Designing a minibinder against 4-hydroxy-tetrahydrodipicolinate synthase 1

The target is 4-hydroxy-tetrahydrodipicolinate synthase 1, a lysine biosynthesis enzyme from Streptomyces coelicolor. Every structure here is computed, and every binding outcome is inferred from those structures, not measured.

Target: MTTDDDSAPFGRSLCAMVTPFTGSGALDLDGAQRLADRLVARGCDGLVLSGTTGESPTTTDAEKAALVTAVREAVGDRAALVAGVGTADTRHTVELALAAEKAGADGLLVVAPYYSRPPQDALEAHFREVADASGLPVMLYDIPGRTGTRIEPDTVVRLAAHPRIVAVKDCAYDLLGTQKVLSRTGLAYYAGCDEQILPLYAIGAAGYVSTVANVVPELFRAVLDAFDAGDTGRAALLQRRAVPLVESMMAAGLPGTVTAKALLGALGLPAGPVRAPLRSADRETTAGLLAAYGELAADAGQSQA

Starting binder, 71 residues: MSEADREYLEAVRRGLSVLQSTHERFRRRIGEADSPEERKAVRRRMRRVLRAMRLPPEVRAIVERWIEELD

Modelled complex:
């Protein structure tokens, strides 16, 4: 599957990839390459590097660039690489965007500036400056629950006039707002919350950026494939079967970075520790995650019909 | 000239400017490539990037001709 469909500029099935660290906490480029290759082989069209799940706040600029380069080497042209470059500082975001372009990314994930809560016109100017600075297409990242700053639908509509602003990673939980933008623009919406994947796809989203995909990369691809085949009953069933895992990874009080790395480690896959101020999951939490994972795997064995 | 016509012409001008700057950036990268394999990889990334952009039809037509020349 290629990523040259203009209705899905980065493909449809994207993973918010974790950033593997060694036992000593250093960047694990070999682990990142092995994980990236596995994710692509098992159905990811694209990988988002150094996003929220990739621990962007605690990785250095050099580490972010090295990760893009290493993953490009491992996956070649088989997947789109979207580099997380957003910070609360426009100048720093531009620097990261240029470094990601040089390192071999295909696109940029630009989270709204966090903490400072700029007004919408300043926010618009920020995104335009980033989009003007590099040659790469931009996925806006709207996640007010983490940033304290909403990218309002009218602001998104105005930003869509920029040819490099092509997509939105949607974590706003504003279904009406999303529909207003889709009705007025050609932007590609990506569900950024795993429980919203099928609902958003059904109203015209291009795909998803999933944290759960780190562990089960084929899961939500199967949902989209069933929907595209017209088997909406199966799509709904597969989405619903994911609920225990999605709940345990994303809604039980720990960040998805922590739960994804706990599961990957328990499965013998590259992950390593998280960096402070995050803390690794304990044994009890990991056991619960494994139980939810195992239940999903058993259901997959039953869904051959 | 109507307001809709002015808005459309401005969209075309923005698209051409973005396309020009994107093309210049990739041309520079092709010139910096150390091997035929690197040049092929840069061309494939350029194609992906150009196709991802949202452009008015006249500008899209230019992009599609450029993509054909890369192949």

The target's site combines charged residues (Asp77, Glu101, Asp106), a nonpolar patch (Leu136, Pro137) and a loop bearing Pro163 and Arg164. The binder meets it with its first two helices and the loop that follows. Each trial makes substitutions in the reference, the best binder so far.

1. How would Met46 to Tyr in helix 2 and Val63 to Phe in helix 3, both without steady target contact, change engagement? They are predicted to weaken it. Neither ring finds the target, and the binder's Leu55 loses the target's Pro163. The added bulk may disturb the binder's own packing.

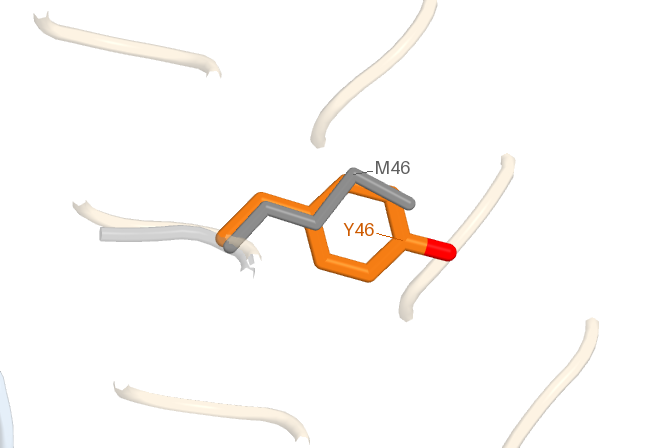
Met46 to Tyr, with the old side chain gray, the new one orange, and no target residue close enough to appear in blue. The close-ups each come from a single predicted structure, whose polar contacts are dashed; the description keeps to bonds found in a majority of the models.

2. How does a variant with Val18 and Ser21 both changed to Trp compare? These helix 1 residues hydrogen-bond to the target's Arg164, Val18 through a backbone bond, and Val18 packs against Pro163 and Arg164. The variant falls far short in predicted affinity. No reliable bound arrangement emerges, perhaps because the rings cannot fit against this loop.

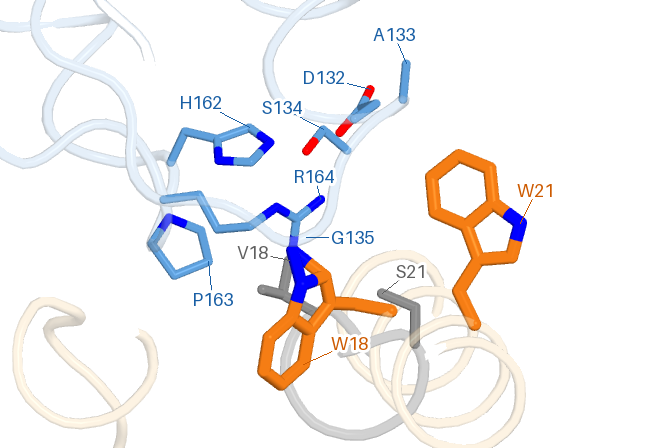
Val18 to Trp and Ser21 to Trp, with the target's Asp132 to Gly135 and His162 to Arg164.

3. Are Val49 to Leu and Ala52 to Gly worth making? Both helix 2 residues rest on the target's Pro137, and Val49 also on Leu136. Probably not; binding is predicted to fall sharply. The binder's placement becomes uncertain. Leucine may fit poorly, while glycine removes a packing methyl group and tends to loosen helices.

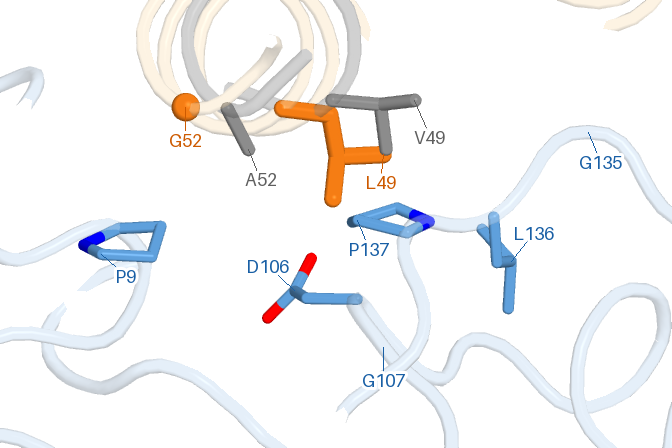
Val49 to Leu and Ala52 to Gly, near the target's Pro9, Asp106, Leu136 and Pro137.

4. What do Val18 to Phe and Arg25 to Asn do to affinity? Val18 lies against the target's Arg164 loop; Arg25, in helix 1, forms a salt bridge with its Glu101, bonds to the Ala133 backbone and touches Ser134. They lower predicted affinity. Phe18 keeps the packing without the backbone bond, and Asn25 only hydrogen-bonds to Glu101. Either loss could matter.

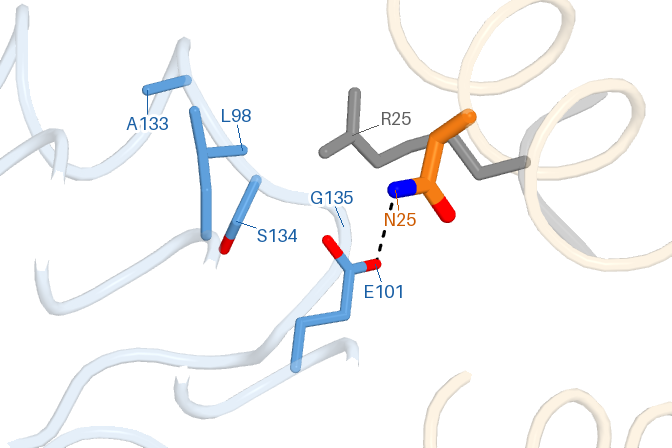
Arg25 to Asn, with the target's Leu98, Glu101 and Ala133 to Gly135.

5. How would Arg25 to Val and Arg51 to Pro change engagement? Arg25 pairs with the target's Glu101, while Arg51, in helix 2, grazes its Asp6. Modelled engagement weakens greatly. Val25 makes only glancing contacts, Pro51 none that persist, and the binder's Val18 loses the target's Arg164. The missing charge or a proline-distorted helix could be responsible.

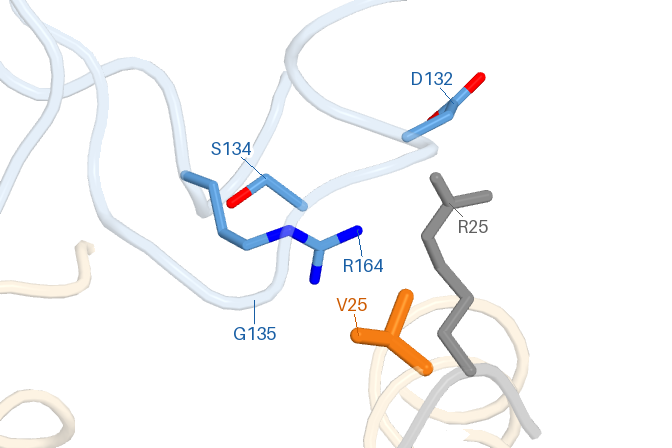
Arg25 to Val, with the old binder laid onto the new pose beside the target's Asp132, Ser134, Gly135 and Arg164.

6. How do Arg29 to Tyr and Met53 to Gln compare with the reference? Arg29, in helix 1, bonds to the backbone of the target's Glu101; Met53, in the loop, leans on its Arg164. The variant is predicted to outperform the reference and replaces it. Tyr29 both packs against and hydrogen-bonds to Glu101, and Gln53 keeps the Arg164 contact. The binder's Thr22 and Phe26 now reach the target's Gly135 and Leu136, suggesting that helix 1 sits better.

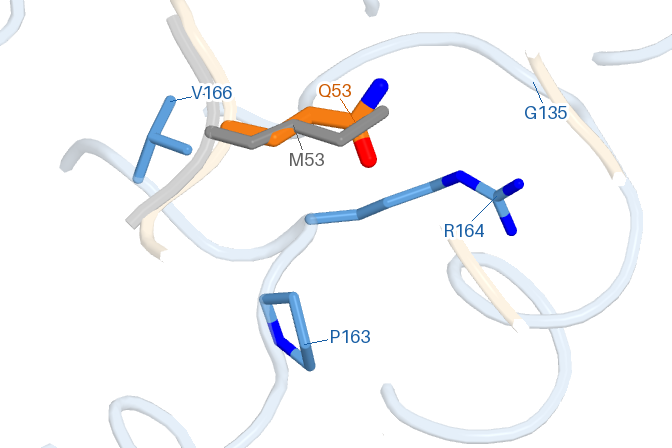
Met53 to Gln, with the target's Gly135, Pro163, Arg164 and Val166.

7. Is it worth changing Leu50 to Ile in helix 2 and Arg60 to Lys in helix 3, when neither steadily touches the target? Probably, yes. A gain in binding is predicted, and both are kept. Ile50 stays off the interface, but Lys60 forms a salt bridge with the target's Asp6, and the binder's Tyr29 adds contact with its Lys102. The bridge is a plausible contributor.

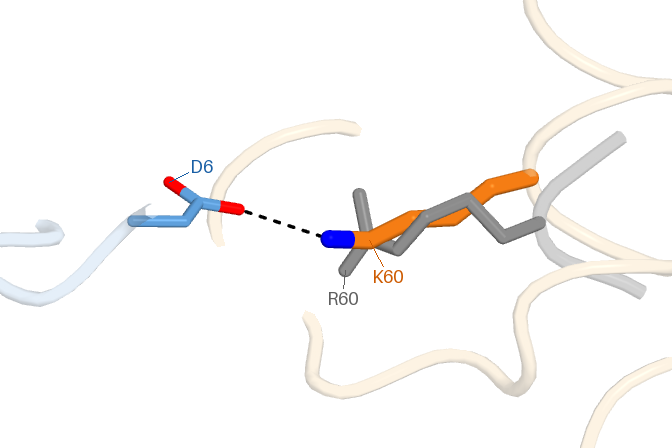
Arg60 to Lys, with the target's Asp6.

8. What do Tyr29 to Lys and Gln53 to Met do to affinity? Tyr29 engages the target's Glu101 and Lys102; in this reference Gln53 touches its Arg164 and bonds to the Gly135 backbone. They lower predicted affinity considerably. Lys29 and Met53 retain some packing but no hydrogen bonds, and the binder's Thr22 and Phe26 lose Gly135 and Leu136. Packing alone seems insufficient.

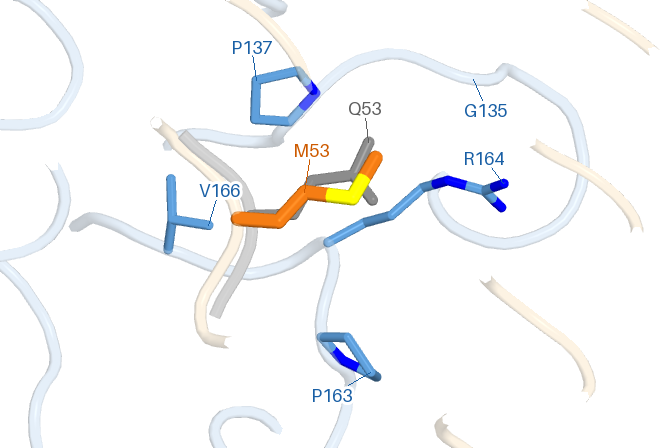
Gln53 to Met, with the target's Gly135, Pro137, Pro163, Arg164 and Val166.

9. How would Val18 to Ile, against the target's Pro163 and Arg164, and Tyr29 to Arg, against its Glu101 and Lys102, change engagement? They are expected to weaken it greatly. Ile18 lacks the backbone bond, and the binder's Thr22 and Phe26 again lose their contacts. Arg29 forms a salt bridge with Glu101, which apparently cannot compensate.

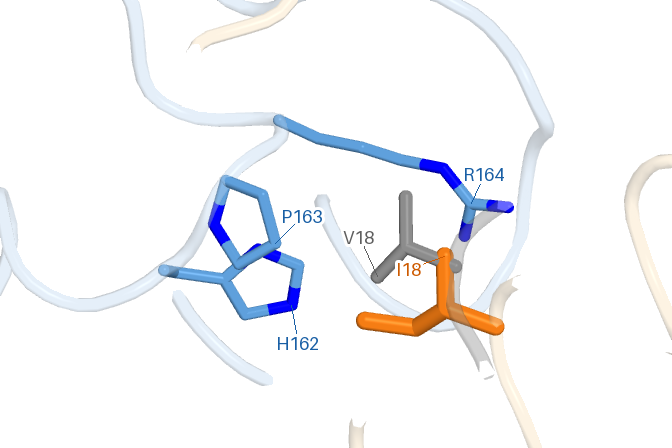
Val18 to Ile, with the target's His162, Pro163 and Arg164.

10. How does the binder compare after Tyr29 to Arg and Gln53 to Met, replacing the residues bonded to the target's Glu101 and Gly135? Its predicted affinity falls far short of the reference. Arg29 scarcely reaches Glu101, and Met53 keeps only the packing on Arg164. Since this exactly undoes trial 6, it supports that pair without separating its members.

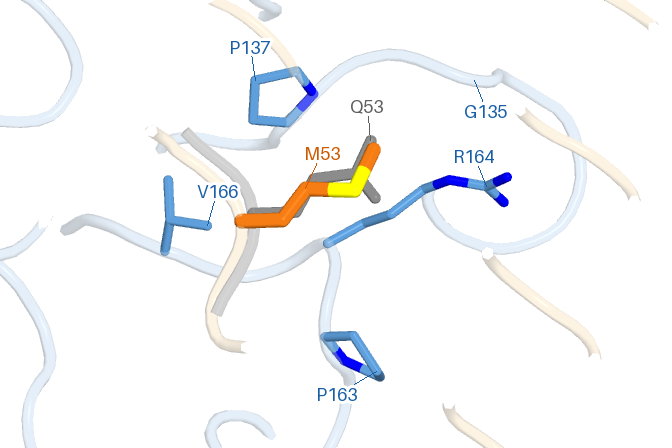
Gln53 to Met, shown with the target's Gly135, Pro137, Pro163, Arg164 and Val166.

11. Are Glu38 to Lys and Ala52 to Gly worthwhile in helix 2? Glu38 has no steady partner, while Ala52 sits on the target's Pro9 and Pro137. Probably not; a steep fall in binding is predicted. Lys38 gains no partner, and Gly52 only skims the prolines. As in trial 3, the missing methyl group is a suspect, though the charge reversal may contribute.

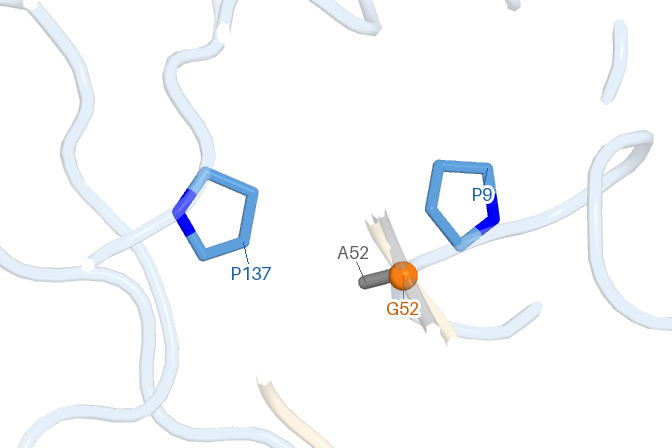
Ala52 to Gly, with the target's Pro9 and Pro137.

12. What do Val18 to Tyr and Val49 to Ile do to affinity? Val18 meets the target's Pro163 and Arg164, and Val49 its Asp106, Leu136 and Pro137. They lower computed affinity markedly. Tyr18 loses the backbone bond, Ile49 retains only Leu136, and the binder's Ser21 releases Arg164. Larger side chains may hold the helices away from the surface.

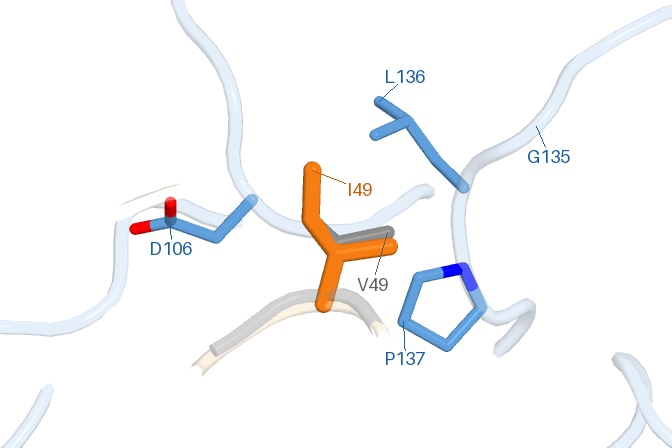
Val49 to Ile, with the target's Asp106 and Gly135 to Pro137.

13. How would Arg25 to Ile and Lys60 to Tyr, which replace residues paired with the target's Glu101 and Asp6, change engagement? They weaken it severely in the prediction. No dependable placement is found, so new contacts cannot be assigned. Removing positive charges from these acidic partners is a likely cause.

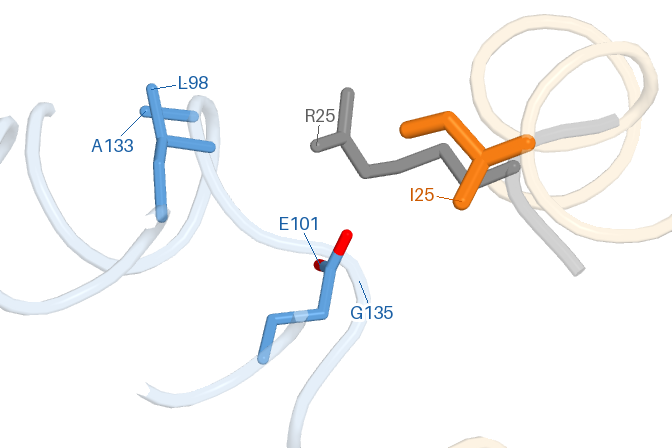
Arg25 to Ile, with the variant laid onto the earlier design's pose beside the target's Leu98, Glu101, Ala133 and Gly135.

14. How do Arg14 to Gln and Arg54 to Met compare? Arg14, in helix 1, bonds to the target's Ala161 backbone and touches Pro163. Arg54, in the loop, bonds to the Ala160 and Pro163 backbones and packs on Val166, Gly186 and Leu187. Predicted affinity closely matches the reference, which stays. The Ala160 and Ala161 bonds go, but much of the packing and the backbone-to-backbone bond with Pro163 survive, so these charges appear dispensable.

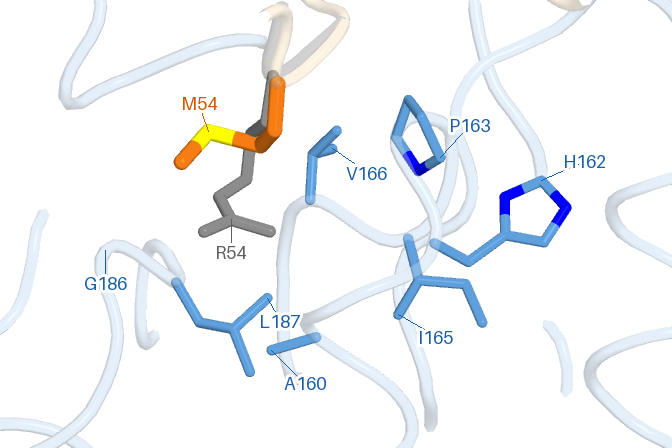
Arg54 to Met, with the target's Ala160, Pro163, Val166, Gly186 and Leu187.

15. Are Met46 to Tyr, away from the interface, and Leu55 to Val, where the loop just brushes the target's Pro163, worth making? Probably, yes. Binding is predicted to improve, and both are carried forward. Val55 packs on Pro163 and the binder's Gln53 gains a bond to the target's Arg164, suggesting a snugger loop. Tyr46 still makes no steady contact, and its presence here shows that trial 1 did not rule it out.

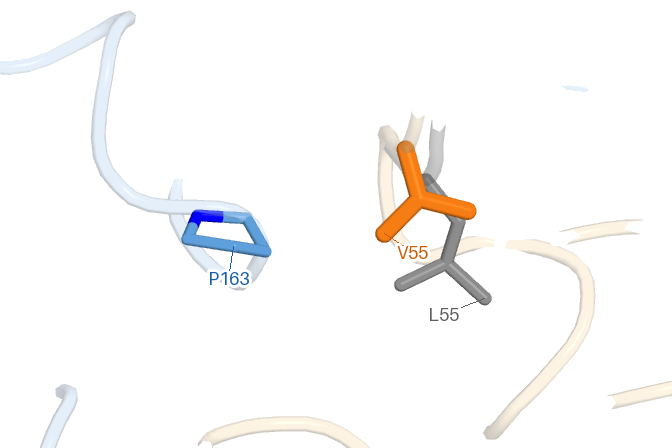
Leu55 to Val, with the target's Pro163.

16. What do Arg14 to Met, beside the target's Ala161 and Pro163, and Tyr29 to Arg, on its Glu101, do to affinity? They lower predicted affinity sharply. Met14 keeps only the packing, Arg29 hardly touches Glu101 or Lys102, and the binder's Phe26 leaves the target's Leu136. Since position 14 tolerated change in trial 14, losing the tyrosine is the likelier cause.

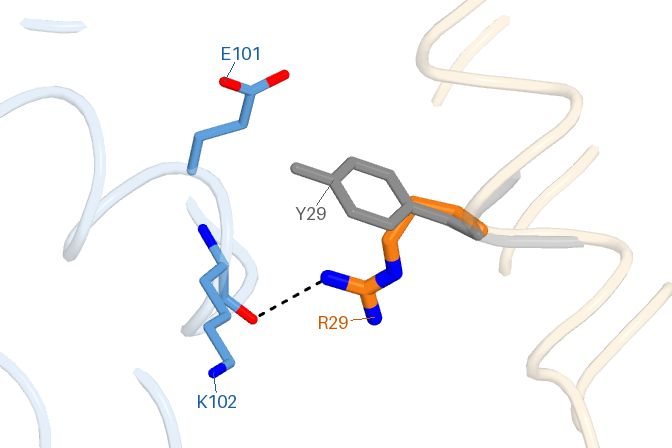
Tyr29 to Arg, with the target's Glu101 and Lys102.

The best design overall comes from trial 15. It carries Tyr29, Tyr46, Ile50, Gln53, Val55 and Lys60, has a confidently modelled interface, and is predicted to bind far better than the start.

Final binder: MSEADREYLEAVRRGLSVLQSTHERFRRYIGEADSPEERKAVRRRYRRVIRAQRVPPEVKAIVERWIEELD

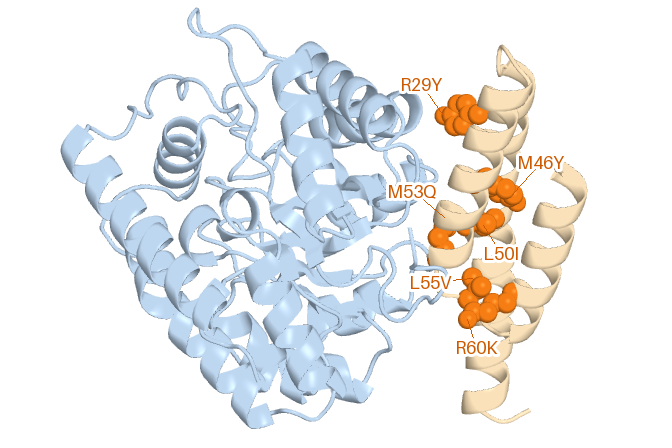
The whole final complex, with the target pale blue, the binder pale orange and side chains that differ from the start as orange spheres.

What does this target want? Because substitutions came in pairs, individual preferences remain inferences. At the target's Pro163 and Arg164, the predictions favor a compact Val18, small hydrogen-bonding Ser21 and Thr22, a polar Gln53 that also reaches Gly135, and Val55. Binder position 54 seems to need its backbone bond and packing more than its charge.

On the target's Leu136 and Pro137, they favor nonpolar Phe26, Val49 and Ala52. Its Glu101 suits the binder's Arg25 together with Tyr29, which offers a ring and a hydrogen bond. Lys60 complements the target's Asp6, while the binder's Arg44 and Arg48, never substituted, pair with Asp77 and, for Arg48, Asp106.

The predictions argue against larger residues at binder positions 18, 21 and 49, glycine at 52, proline at 51, uncharged replacements at 25, and trading Tyr29 for lysine or arginine.